How does a small protein hold on to a surface that is part greasy and part charged? This site on a DUF2787 domain-containing protein from Aeromonas mixes aromatic and aliphatic side chains with acids, an arginine and open loop backbone. A binder, here a nanobody, must cover the nonpolar parts while finding partners for the polar groups it takes away from water. All structures and binding effects described here are computed, and only experiments could confirm them.

Target: MTPSKPLQALFTKIIGSYPDATALTLNFRSPDYSADTGGYRPVEIRLEKRAGSWGMAYVTEFTYLGGELVKDLDFDFNAGLASQLWCGERPLATTMDLYRLWERNFLDYHRMEVYRLKITPE

Starting nanobody: DVQLVESGGGLVQPGGSLRLSCAASGRTSSISRMGWFRQAPGKEREFIGAILLVDGSKYYALSEKGRFTISRDNSKNTLYLQMNSLRPEDTAVYYCAALPFFFSHEGSKVYWGQGTLVTVSS

Numbering runs sequentially along each chain and follows no antibody scheme. Each trial mutates the reference, the best nanobody so far.

What follows from L99→I and F102→R, both in CDR3? L99 touches target T63, L85 and W86, while F102 lies against target L73, L98, L101, W102 and N105.

Result: The pair is computed to be strongly unfavorable, and the starting design remains the reference. No reliable binding arrangement emerges. A charge in a largely nonpolar patch may be costly, but this trial cannot separate the mutations.

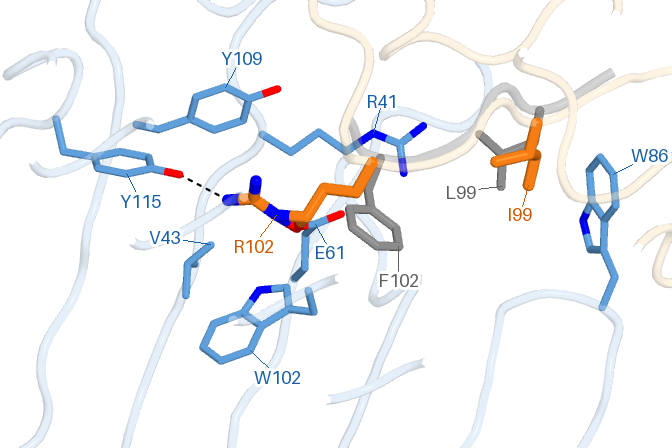
L99→I and F102→R, with old side chains in gray, new ones in orange and target residues, including E61, W86 and W102, in blue. These views use one predicted model apiece and draw its polar contacts as dashes; the text follows the consensus of the predictions, so the two can differ.

What happens when CDR3 is trimmed by L99→A, H105→G and S108→G? L99 meets target T63, L85 and W86, and H105 meets target G39 and Y40. S108 hydrogen-bonds to target Y33 and G39 and touches R41.

Result: Predicted binding is essentially unchanged, so the reference stands. A99 keeps only target W86, while the backbones of G105 and G108 bond to target Y109 and Y33, respectively. Backbone bonding may offset the lost packing.

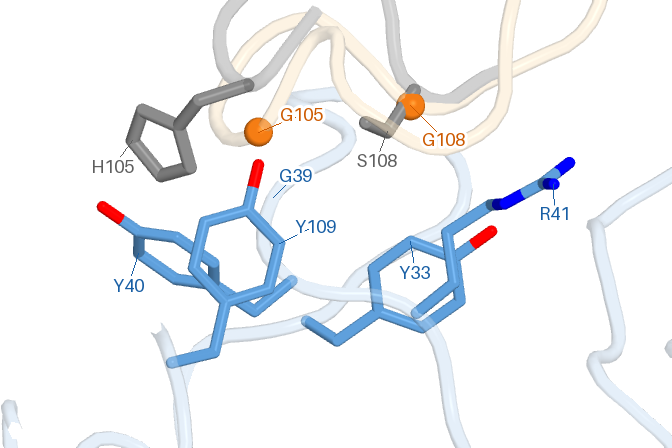
H105→G and S108→G with target Y33, G39, Y40, R41 and Y109.

How does the nanobody fare with A50→R, L99→T and K109→I? A50 in CDR2 and L99 both touch target W86, while K109 in CDR3 rests against target D36 and G38 and bonds to the D36 backbone.

Result: It is a far poorer predicted binder and is set aside. The model cannot place it with confidence. Arginine might crowd target W86, though there are no contacts to check that against.

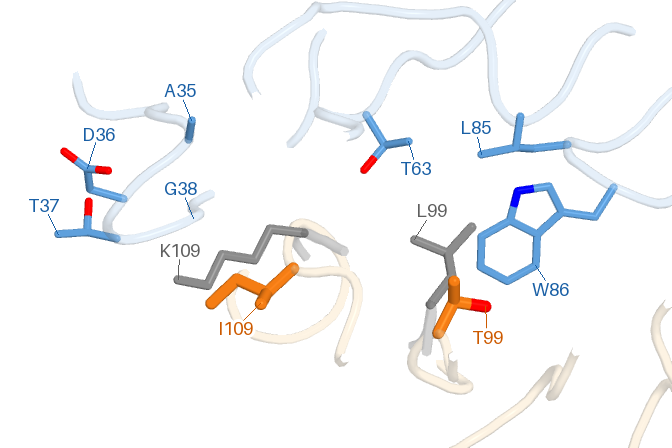
L99→T and K109→I with target D36, G38, T63, L85 and W86.

What does F102→R do alone, replacing the ring that lies among target L73, L98, L101, W102 and N105?

Result: The modelled interface deteriorates sharply, and the reference is retained. R102 touches target E61 and L73 without forming a salt bridge. Binder L99 also loses target T63, and binder K109 its packing against target D36. In this background, arginine seems to surrender nonpolar contact for little return.

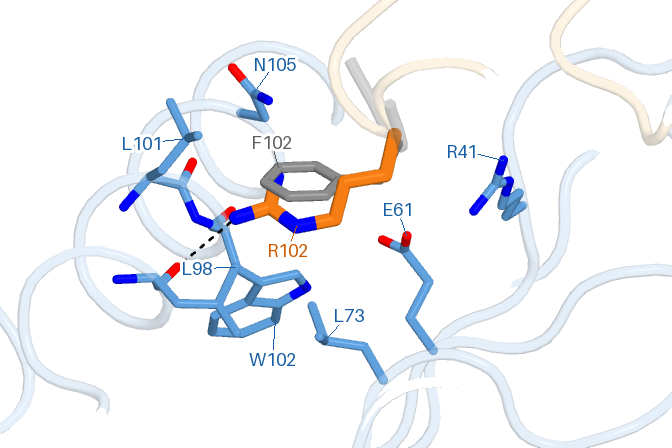
F102→R with target E61, L73, L101, W102 and N105.

What about P100→G, at a CDR3 proline that only grazes target R41?

Result: The mutation is computed to be favorable, and this design becomes the reference. G100 has no persistent target contact, and the backbone bond from binder S108 to target Y33 disappears, so contacts do not explain the gain. Glycine may let the loop adopt a shape that proline restricts.

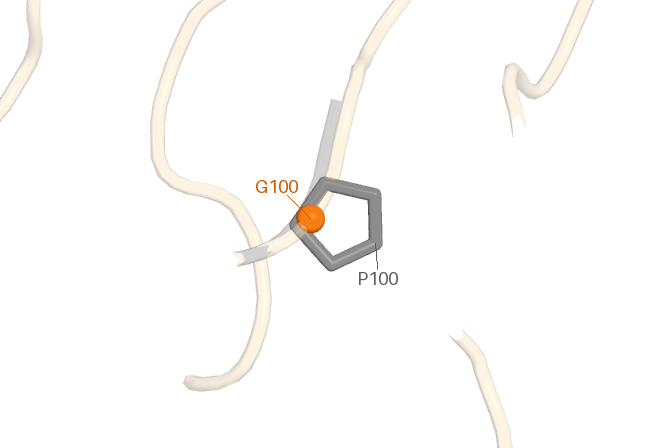
P100→G, with no target residue near enough to draw.

What comes of R33→K with S108→L? R33 in CDR1 forms a salt bridge with target D72, bonds to the target L85 backbone and touches W86 and C87. S108 bonds to the target G39 backbone and touches R41.

Result: This is a much poorer predicted binder, and neither mutation is kept. K33 preserves those interactions except the contact with target C87. L108 touches target G39 and R41 but loses the hydrogen bond. Either loss could matter, though both look modest for so large a decline.

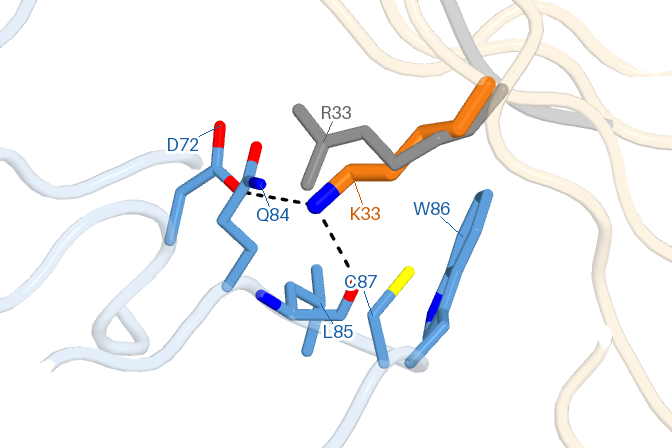
R33→K with target D72, L85, W86 and C87.

How does the interface respond to F102→Y, H105→A and S108→H? F102 now touches target L73, L101, W102 and N105. H105 bonds to target G39 and Y109 and lies against Y40, while S108 also bonds to target G39.

Result: The combination is computed to be highly unfavorable and is dropped. No dependable complex is predicted, so the cause is uncertain. One possibility is that the added tyrosine hydroxyl finds no partner.

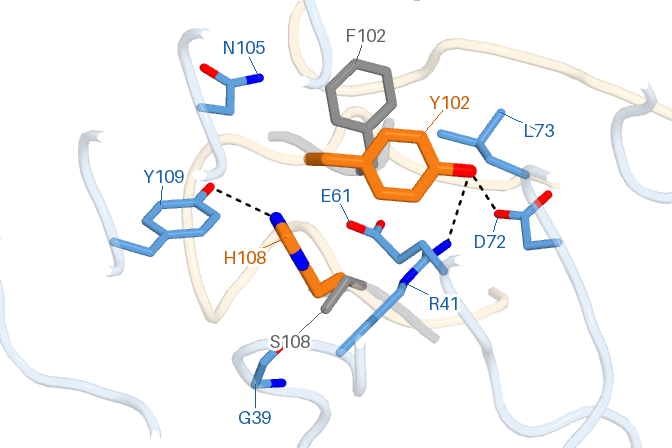
F102→Y and S108→H with target G39, R41, L73 and N105.

Where do A50→M and F103→L lead? A50 touches target W86, and F103 in CDR3 rests on the target's helical L101 and N105.

Result: The modelled interface deteriorates greatly, leaving the reference in place. Both new residues keep these partners, and the L103 backbone bonds to target Y109. However, binder R33 and A97 lose target W86, and binder L99 loses target L85. The longer methionine may disturb the fit around the tryptophan, although its effect is not isolated.

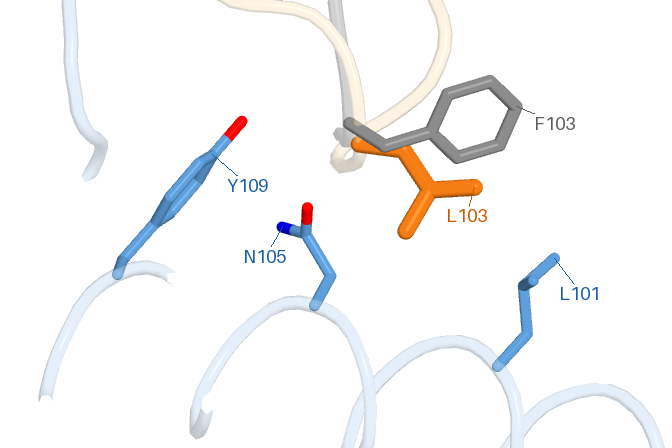
F103→L with target L101, N105 and Y109.

What if two side chains grow, through Y59→W and A97→I? Y59 in CDR2 touches target C87, and A97 in CDR3 touches target W86.

Result: The design is a far poorer predicted binder and goes no further. W59 spans target W86, C87 and G88, and I97 keeps target W86. Yet binder L99, F102 and V110 lose target L85, N105 and W86, respectively. Added bulk may win local contact at its neighbours' expense.

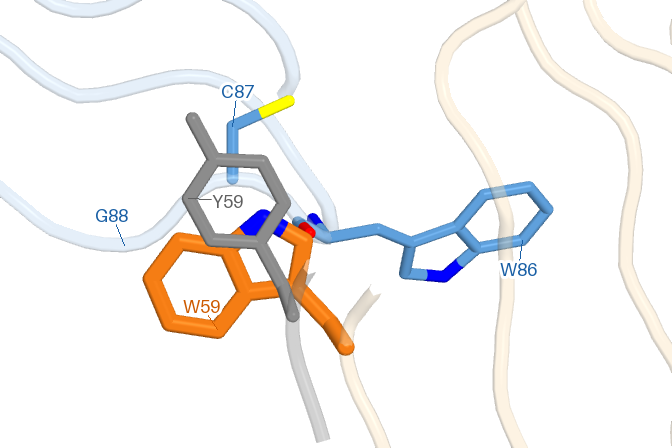
Y59→W with target W86, C87 and G88.

And A97→M with F103→N, where the alanine adjoins target W86 and the phenylalanine covers target L101 and N105?

Result: Together they are computed to be very unfavorable, and the reference holds. The nanobody's placement is uncertain. Crowding at the tryptophan and loss of nonpolar cover on the helix are both plausible.

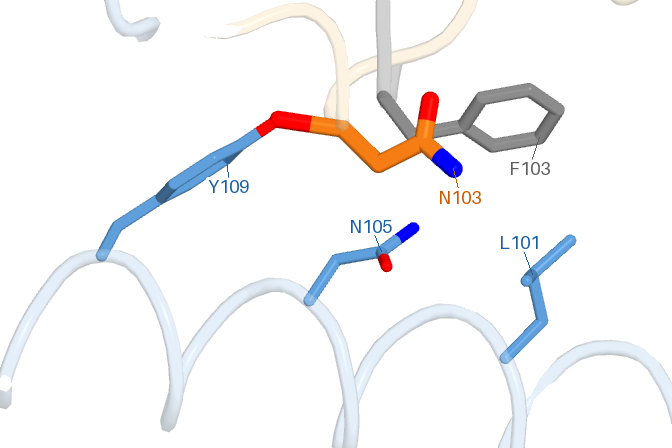
F103→N with target L101, N105 and Y109.

What is the effect of Y59→V and S108→R? Y59 contacts target C87, while S108 bonds to target G39 alongside R41.

Result: The modelled interface deteriorates severely, so both are discarded. V59 touches target W86 and C87. R108 keeps the bond to target G39 and reaches Y40 and Y109, but brings its positive charge near target R41. Binder A97, F102 and H105 each lose contact. Repulsion and displaced packing may outweigh the additions.

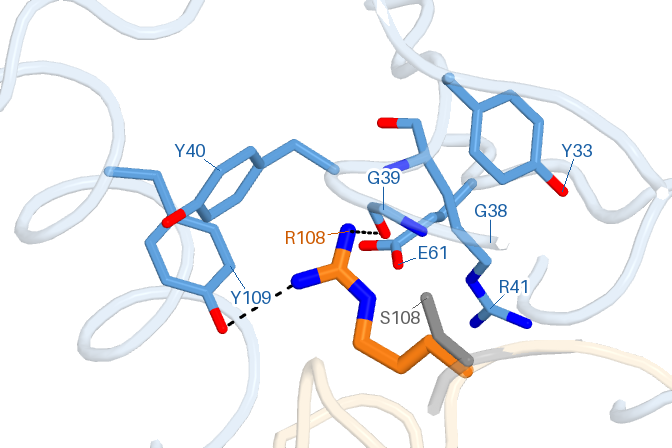
S108→R with target G39, Y40, R41 and Y109.

How do G35→T, F103→N and E106→D play out? G35 in CDR1 just brushes target W86, E106 in CDR3 skims target T37, and F103 lies on target L101 and N105.

Result: They give a much poorer predicted binder, and the reference is unchanged. No trustworthy arrangement is found. Asparagine may suit the helical patch poorly, but again it arrives with other mutations.

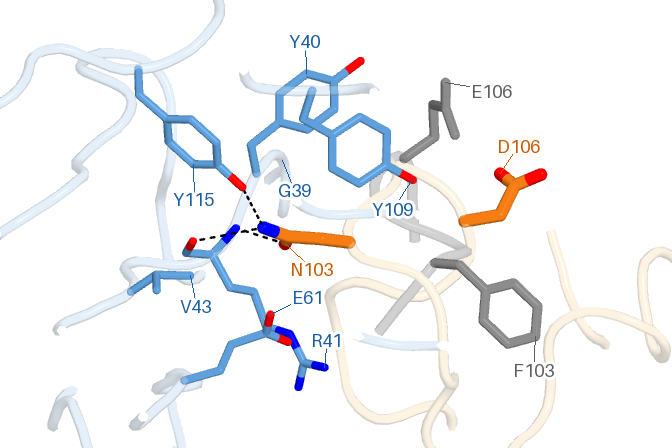
F103→N and E106→D with target Y40, R41, E61 and Y109.

What if three aromatic residues change, with Y59→H, F102→V and F103→N? Y59 touches target C87, and the phenylalanines together cover target L73, L101, W102 and N105.

Result: The set is computed to be strongly unfavorable and is not adopted. H59 bonds to the target C87 backbone, V102 meets target L73, Q84 and L98, and N103 bonds to target E61, W102, N105 and Y109. Neither CDR3 replacement covers target L101. New hydrogen bonds must replace bonds to water, and may not repay the lost aromatic packing.

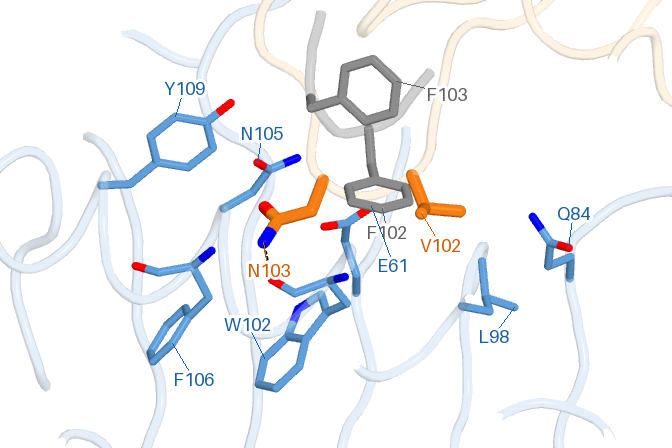
F102→V and F103→N with target E61, L98, W102, N105 and Y109.

What do L99→I and V110→D bring? L99 touches target L85 and W86, and V110 in CDR3 touches target L65 and W86.

Result: The modelled interface improves, and both mutations join G100 in the reference. I99 retains the leucine's partners. D110 gives up target W86 but keeps L65 and bonds to the target G66 backbone. The backbone of binder G100 gains a bond to target R41, while binder K109 loses its bond to target D36. The new bonds may anchor CDR3, though neither mutation can be credited alone.

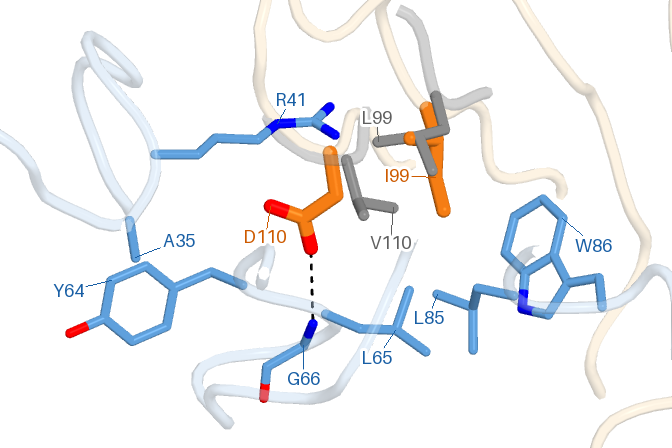
L99→I and V110→D with target L65, G66, L85 and W86.

What happens with S32→D, F102→R and H105→P? S32 in CDR1 has no lasting target contact, and F102 touches target R41, L73, L101, W102 and N105. H105 lies against target G39 and Y40, bonding backbone to backbone with G39.

Result: This is a better predicted binder and becomes the reference. R102 forms salt bridges with target E61 and D72 and touches L73, despite the nearby positive charge of target R41. P105 keeps the backbone bond and adds contact with target Y109, while D32 only grazes target Q84. The salt bridges, absent when F102→R is tried alone, suggest that the altered loop now positions arginine to reach the acids. The three contributions remain unseparated.

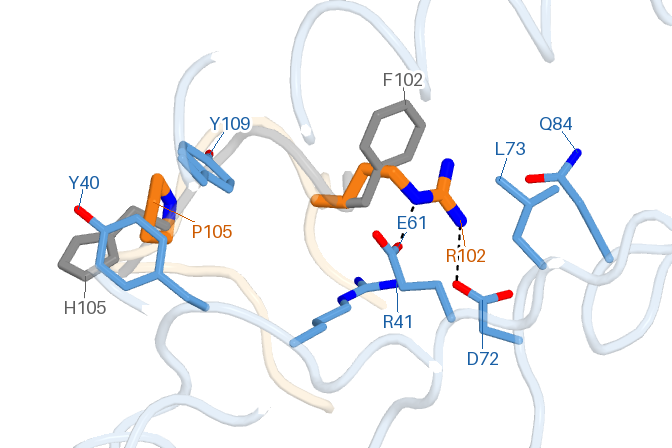
F102→R and H105→P with target Y40, R41, E61, D72 and Y109.

This design, carrying S32→D, L99→I, P100→G, F102→R, H105→P and V110→D, is the best overall. It is a far better predicted binder than the start, and its interface is modelled with confidence.

Final nanobody: DVQLVESGGGLVQPGGSLRLSCAASGRTSSIDRMGWFRQAPGKEREFIGAILLVDGSKYYALSEKGRFTISRDNSKNTLYLQMNSLRPEDTAVYYCAAIGFRFSPEGSKDYWGQGTLVTVSS

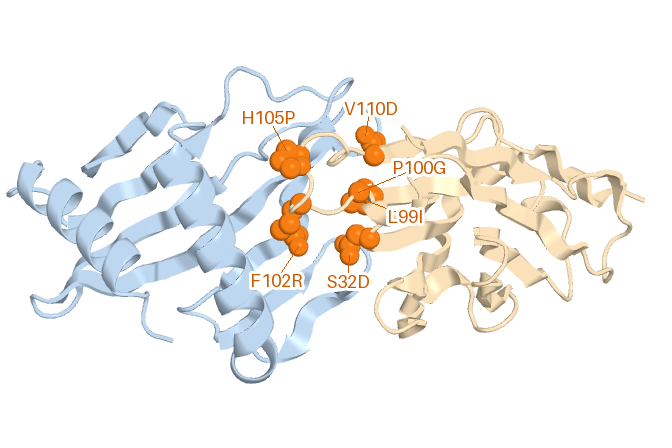
The whole final complex, with the target pale blue, the binder pale orange and side chains that differ from the start as orange spheres.

What, then, does this target want? The predictions favor a close nonpolar fit around target W86, built from binder F37, F47, Y59 and I99 with small alanines at 50 and 97. Beside it, binder R33 pairs with target D72. Along CDR3 they favor glycine at 100, phenylalanine at 103 against the target helix, proline at 105 against target Y40 and Y109, and a small residue at 108. Binder K109 rests on the target loop from D36 to G38, while binder D110 and W112 meet target L65 and G66. Position 102 can use phenylalanine for the nonpolar patch, or arginine where it reaches target E61 and D72.

The predictions disfavor arginine at 102 without those salt bridges. They also argue against larger residues at 50, 97 or 108 and against removing the ring at 103, although those warnings rest on combined mutations.